The target was a rubrerythrin rubredoxin-like domain-containing protein.

Target sequence: MKQFFKSESGEIHFGDLAEPGFLAAKIENIDSILENLGAKKLWRCTVCNDLHIGEKPPKICPTCFAEEAYVEINKKEFLEMVK

Starting nanobody, numbered sequentially along the chain: QVQLVESGGGPVEAGGSLRLSCAASGRTDDLWASAWFRQAPGKEREFLSVLNWDVGITSIADSVKGRFTMSRDPAKITVYLQMNGLKPEDTAVYYCAATSRRYLYNFEETDSYDDWGQGTQVTVSS

Backbone model:
Amino acid sequence: MKQFFKSESGEIHFGDLAEPGFLAAKIENIDSILENLGAKKLWRCTVCNDLHIGEKPPKICPTCFAEEAYVEINKKEFLEMVK
Amino acid sequence: QVQLVESGGGPVEAGGSLRLSCAASGRTDDLWASAWFRQAPGKEREFLSVLNWDVGITSIADSVKGRFTMSRDPAKITVYLQMNGLKPEDTAVYYCAATSRRYLYNFEETDSYDDWGQGTQVTVSS
């Protein structure tokens, strides 16, 4: 089951929990996250559709390993993809 | 759960080339990523490369970029590490690793991988 997870450095990932570097508590409420983005943006990997919330996207996609593959998306597109 | 068997190591002269193979067997239907690491005597395991099985994309560590490339044969469920321009500093045991985890933020860390091969020795003479 896909859910939201937060790393110690504050990156937010949507997916399955199986990442040793994610020591923070999981996040279950996307609406609160989206209402309180602050400087964070919504990102999508153009190769595998991995979703990321952060000020910057990952340089290397942690799902498919594509380099420099993320584009910024809006809330509507993001919400359609998390369904 | 996934068995990994490396092969292709051995002695090689500096400047030479080798291709390592890692054949996967067992519960391979969930295989998501495979990686190569190496461990020189007295050192920690060093990440070299990772490959995504779904799309075939690889990422190569900066230290070996331009000399090493990773590839796969999906029919044989095998990954390869092509090593060119070998140096005495490349002498190490080379390990294949694999995981069914679909998200690897720390893909350069050994703890990201669930299954490991026995290793194959590469010895580069000067």

All structures and outcomes here come from computed predictions, not from measurements.

The first trial changed the binder's arginine 101 to aspartate, in CDR3, and predicted binding was sharply down. Arg101 had rested against target Pro20, whereas the variant could not be placed with confidence. A short, acidic side chain may have lost that packing and been repelled by the target's nearby Glu19.

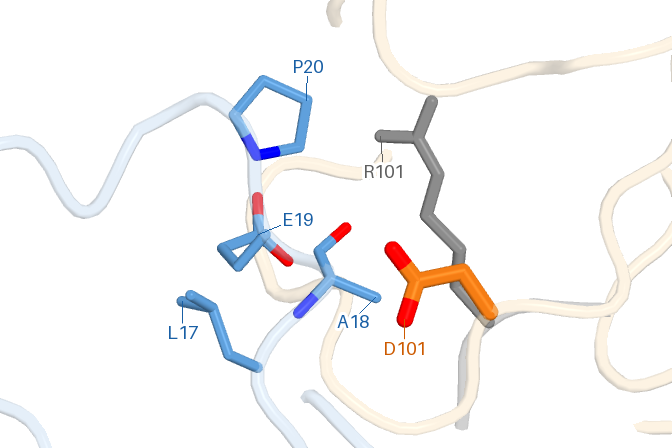
Arginine 101 (gray) to aspartate (orange), overlaid on the baseline pose, with target Leu17, Ala18, Glu19 and Pro20 in blue. The close-ups each come from a single predicted structure, whose polar contacts are dashed; some don't hold up in repeat predictions, and the text doesn't count them.

With asparagine 52 changed to aspartate in CDR2, modelled binding appeared greatly diminished. Asn52 had hydrogen-bonded to the backbone of target Thr63 and packed against Cys64 and Phe65. No reliable pose emerged for aspartate, which has a similar shape but adds a charge and lacks the amide's hydrogen-bond donor.

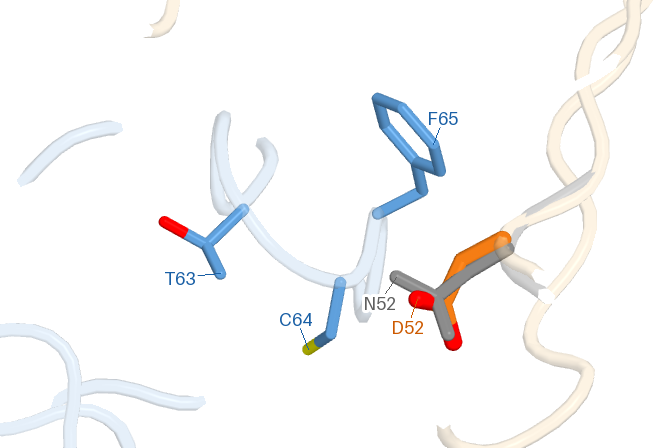
Asparagine 52 to aspartate, overlaid on the baseline pose beside target Thr63, Cys64 and Phe65.

Mutating serine 112 to valine in CDR3 produced weaker predicted binding. Ser112 had only grazed target Glu19, and the variant's placement was uncertain, so the contacts did not explain the loss.

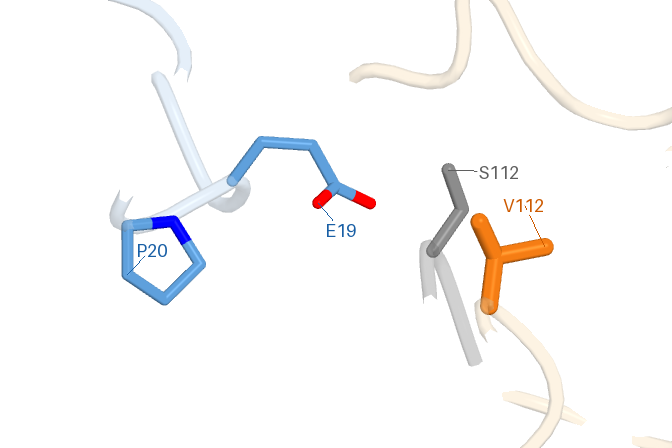
Serine 112 to valine, with target Glu19 and Pro20.

When leucine 104 was changed to arginine in CDR3, binding was expected to weaken. Leu104 had lain against target Phe65 while its backbone hydrogen-bonded to target Glu19 and Pro62. The variant had no dependable pose; a long, charged side chain probably suited that hydrophobic spot poorly.

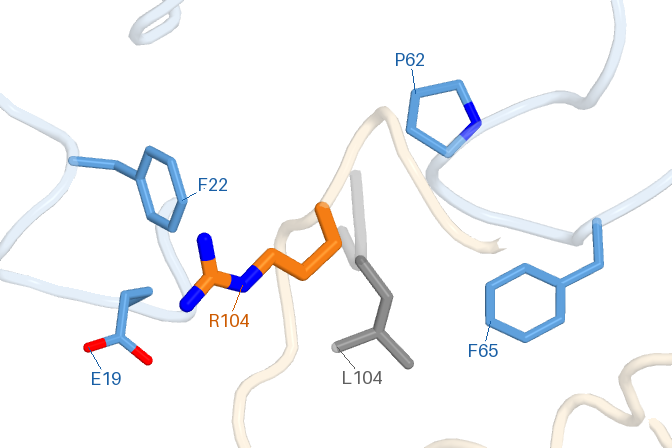
Leucine 104 to arginine, with target Glu19, Phe22, Pro62 and Phe65.

For isoleucine 57 to tyrosine in CDR2, the computed call was that binding went down. Ile57 had nestled against target Val47, Phe65 and Ala66. The new complex could not be modelled confidently, perhaps because the ring was too bulky there.

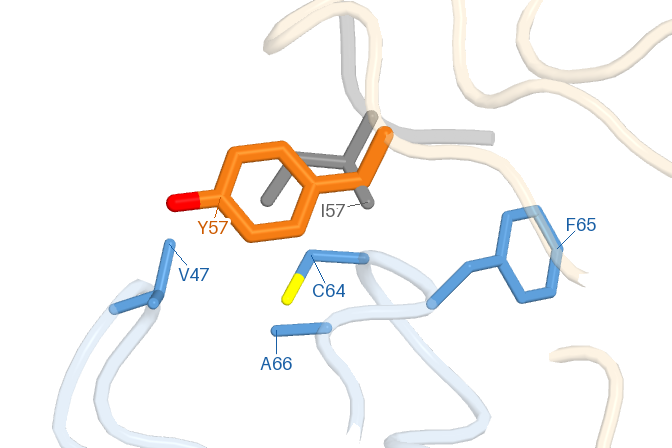
Isoleucine 57 to tyrosine, with target Val47, Cys64, Phe65 and Ala66.

In the presence of the asparagine 52 to tyrosine mutation, predicted binding appeared much reduced. No convincing arrangement replaced the contacts with target Thr63, Cys64 and Phe65. A large ring presumably could not fit where the small amide had approached the target's backbone.

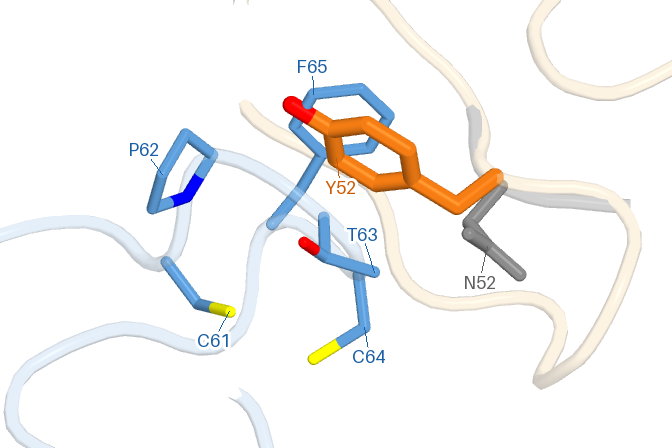
Asparagine 52 to tyrosine, overlaid on the baseline pose beside target Cys61 through Phe65.

Changing serine 59 to tyrosine in CDR2 produced tighter predicted binding. Serine had merely brushed target Ile60 and Phe65, whereas tyrosine packed against Ile60 and Glu67, apparently spanning a gap that serine left open. Tyr59 joined the baseline.

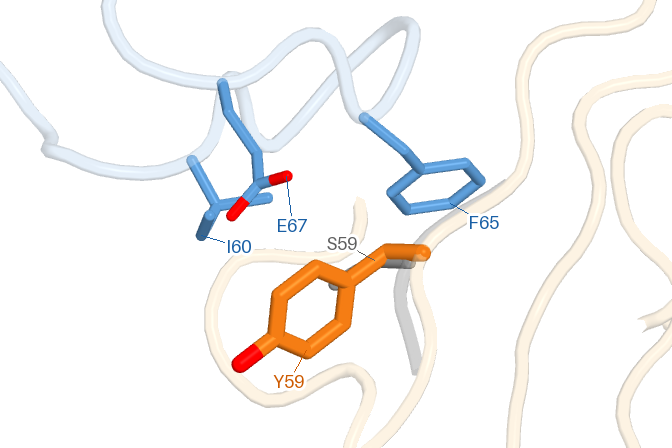
Serine 59 to tyrosine, with target Ile60, Phe65 and Glu67.

When isoleucine 57 was changed to leucine, binding was expected to persist about unchanged. Leucine still packed against target Ala66, though no longer against Val47 or Phe65. Given the earlier tyrosine result, a modest aliphatic side chain seemed to matter more than its exact contacts. The baseline kept Ile57.

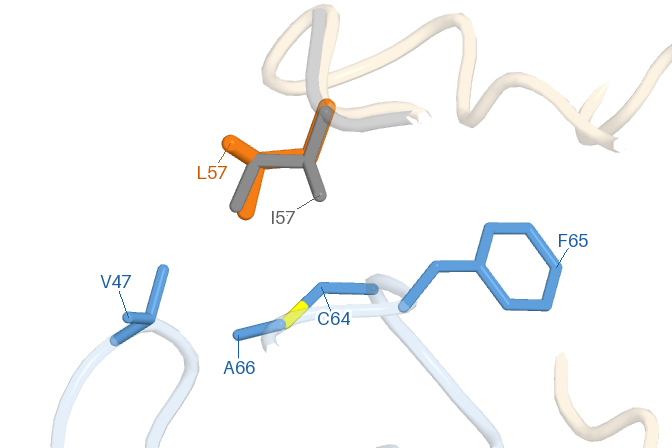
Isoleucine 57 to leucine, with target Val47, Cys64, Phe65 and Ala66.

For valine 55 to tyrosine in CDR2, predicted binding was up. Valine had scarcely reached target Cys64, but tyrosine lay against Val47, Cys48 and Cys64, and binder Ile57 also gained contact with that last cysteine. Fuller coverage of this nonpolar patch probably helped, and Tyr55 was carried forward.

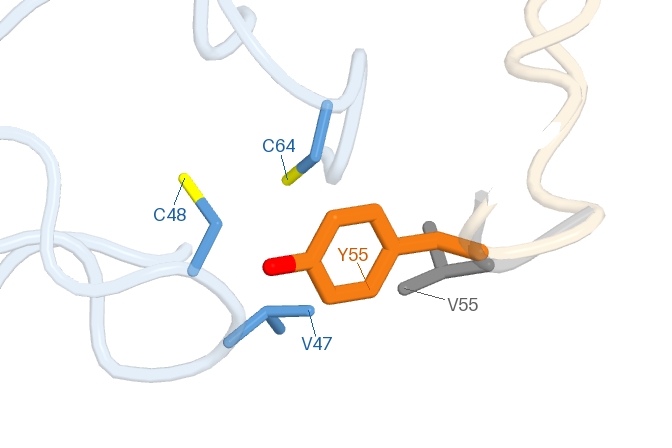
Valine 55 to tyrosine, with target Val47, Cys48 and Cys64.

With tyrosine 105 changed to tryptophan in CDR3, modelled binding appeared enhanced. In the baseline, Tyr105 had hydrogen-bonded to target Glu11 and leaned on Phe22. Tryptophan gave up that bond but packed across target Glu11, Glu19, Phe22, His52, Pro58 and Pro62, suggesting that its broader ring more than repaid the loss. Trp105 entered the baseline.

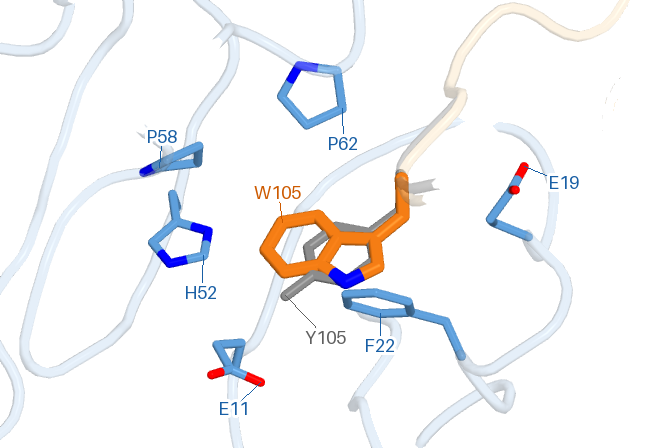
Tyrosine 105 to tryptophan, with target Glu11, Glu19, Phe22, His52, Pro58 and Pro62.

Mutating tyrosine 103 to threonine in CDR3 produced weaker computed binding. Threonine preserved the packing against target His13 and Pro62 but lost Glu19, probably because it lacked the reach of a ring.

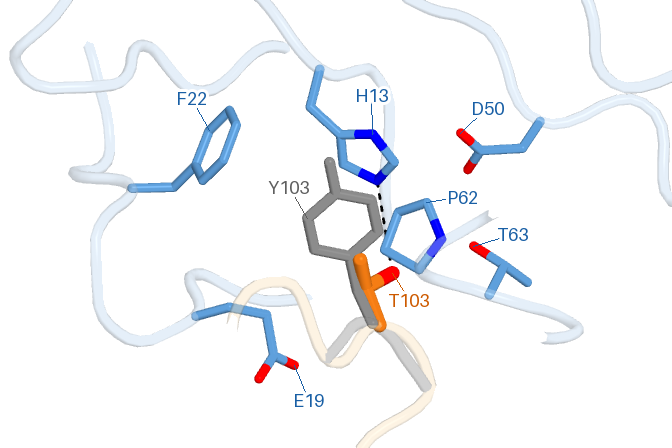
Tyrosine 103 to threonine, with target residues including His13, Glu19 and Pro62.

When tryptophan 105 was changed to aspartate, binding was predicted to weaken. A hydrogen bond to target Ser7 replaced all the ring's packing. The lost surface was the likely cause, possibly compounded by a negative charge near target Glu11.

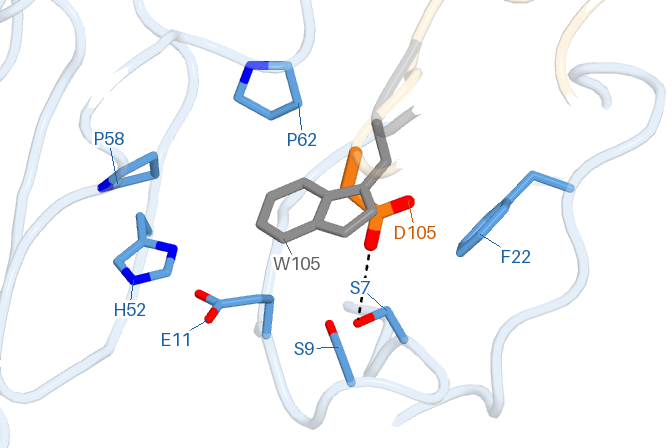
Tryptophan 105 to aspartate, with target residues including Ser7, Glu11, Phe22 and His52.

For leucine 51 to valine in CDR2, predicted binding was essentially flat. Both side chains made only glancing contact with target Phe65. Binder Asn106 gained a hydrogen bond to the backbone of target Pro20 without evident benefit, and the baseline kept Leu51.

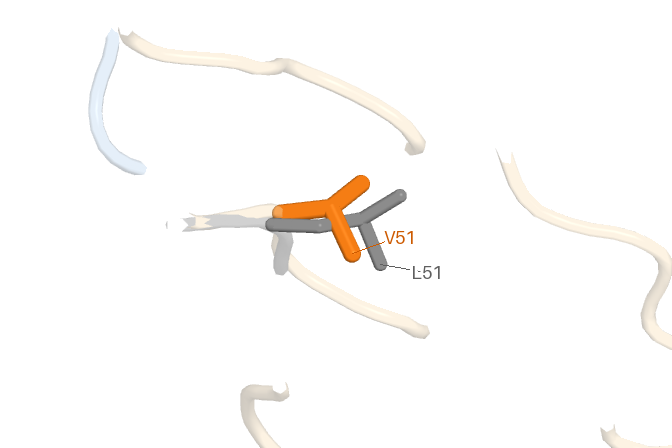
Leucine 51 to valine, with no target residue close enough to be drawn.

With tyrosine 55 changed to glutamate, modelled binding appeared diminished. Glutamate still touched target Val47 but lost Cys48 and Cys64, consistent with this patch preferring a broad ring to a flexible, charged side chain.

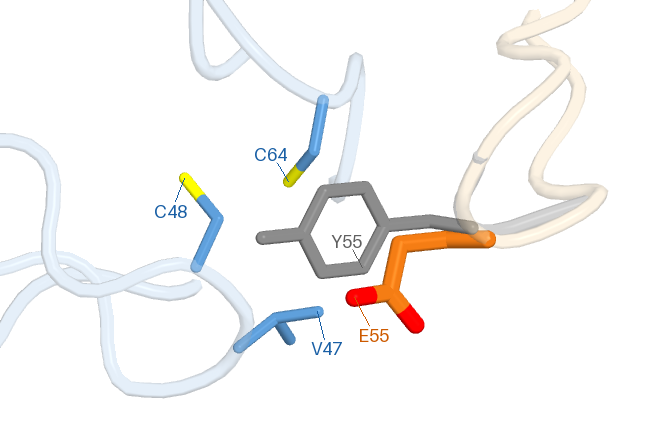
Tyrosine 55 to glutamate, with target Val47, Cys48 and Cys64.

Changing asparagine 52 to glutamine produced weaker predicted binding. Packing against target Cys64 and Phe65 survived, but the hydrogen bond to the Thr63 backbone did not. The extra methylene presumably carried the amide out of position.

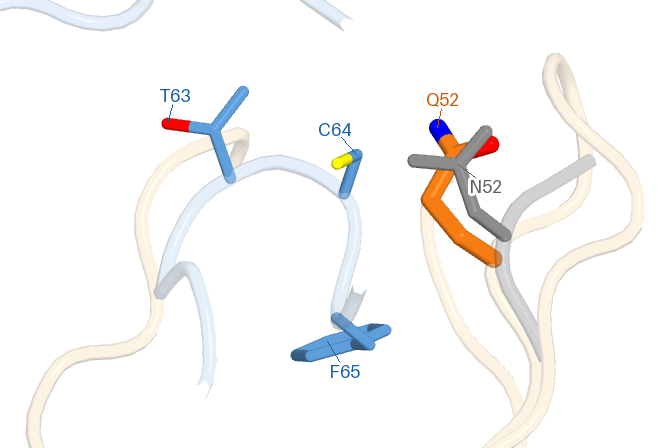
Asparagine 52 to glutamine, with target Thr63, Cys64 and Phe65.

When asparagine 52 was changed to methionine, binding was expected to weaken greatly. The variant could not be positioned reliably. Methionine is longer and cannot replace the hydrogen bond to target Thr63; taken together, the substitutions here suggested a need for both asparagine's size and its amide.

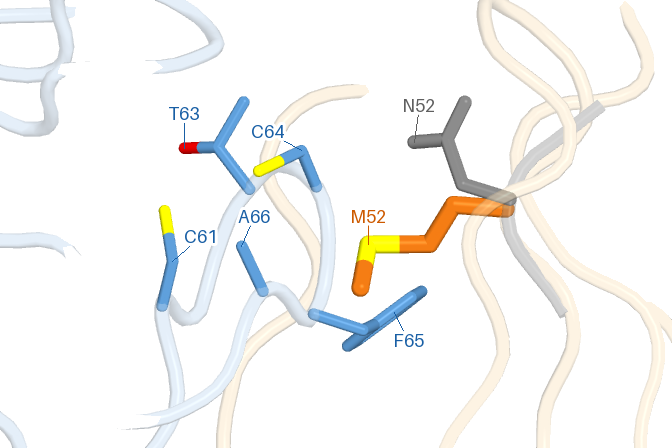
Asparagine 52 to methionine, overlaid on the baseline pose beside target Cys61 and Thr63 through Ala66.

For tyrosine 103 to histidine, computed binding stayed about level. Histidine kept the packing against target His13, Glu19 and Pro62 and added a hydrogen bond to Glu19. Hydrogen bonds involving backbone atoms also appeared from binder Arg102, Trp105 and Asn106 to target Thr63, Glu19 and Pro20, respectively. These brought no clear advantage, suggesting that ring packing mattered most here, and the baseline kept Tyr103.

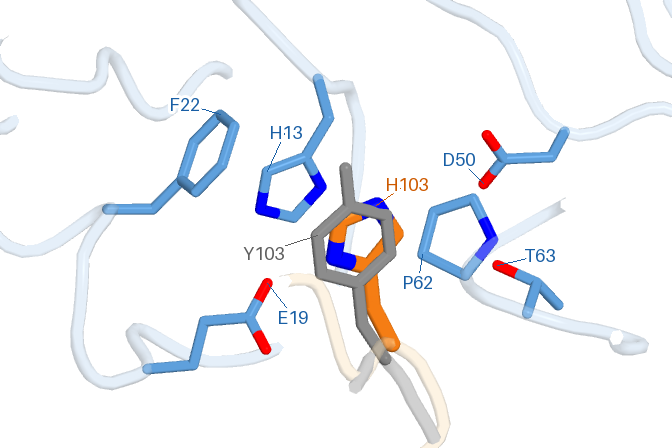
Tyrosine 103 to histidine, with target residues including His13, Glu19, Pro62 and Thr63.

The best design combined serine 59 to tyrosine, valine 55 to tyrosine and tyrosine 105 to tryptophan. Its predicted binding was far better than that of the starting nanobody, and its interface was modelled with moderate confidence.

Final sequence: QVQLVESGGGPVEAGGSLRLSCAASGRTDDLWASAWFRQAPGKEREFLSVLNWDYGITYIADSVKGRFTMSRDPAKITVYLQMNGLKPEDTAVYYCAATSRRYLWNFEETDSYDDWGQGTQVTVSS

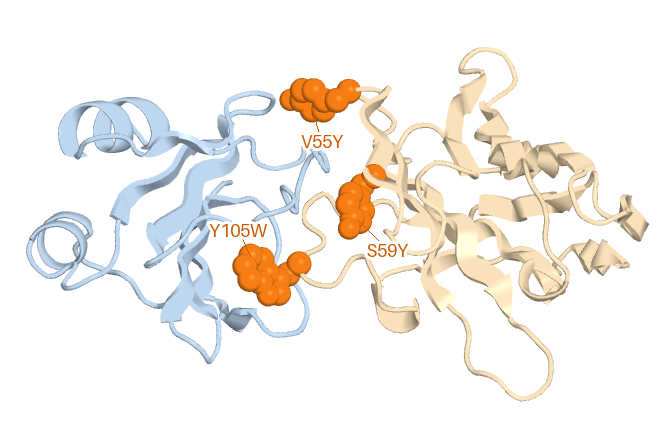
The final complex, with the target pale blue, the binder pale orange and the mutated side chains as orange spheres.

Overall, the predictions favored a binder that enclosed the target's loop from Ile60 to Glu67. Binder Ala33, Val50, Ile57, Leu104 and Phe107 surrounded target Phe65 with hydrophobic side chains. Binder Trp32 and Asn52 hydrogen-bonded to the backbone of target Thr63, the backbone of binder Leu104 bonded to that of target Pro62, and framework Lys65 of the binder formed a salt bridge with target Glu67.

Around this core, the predictions favored aromatic binder residues that extended the packing: tyrosine at 55 and 59, tryptophan at 105, and tyrosine or histidine at 103. They also favored keeping asparagine at 52, isoleucine or leucine at 57, arginine at 101, leucine at 104 and serine at 112. The changes to avoid were every tested replacement of Asn52, a bulky ring at 57, a short side chain at 103, arginine at 104, valine at 112, and acidic residues at 55, 101 or 105.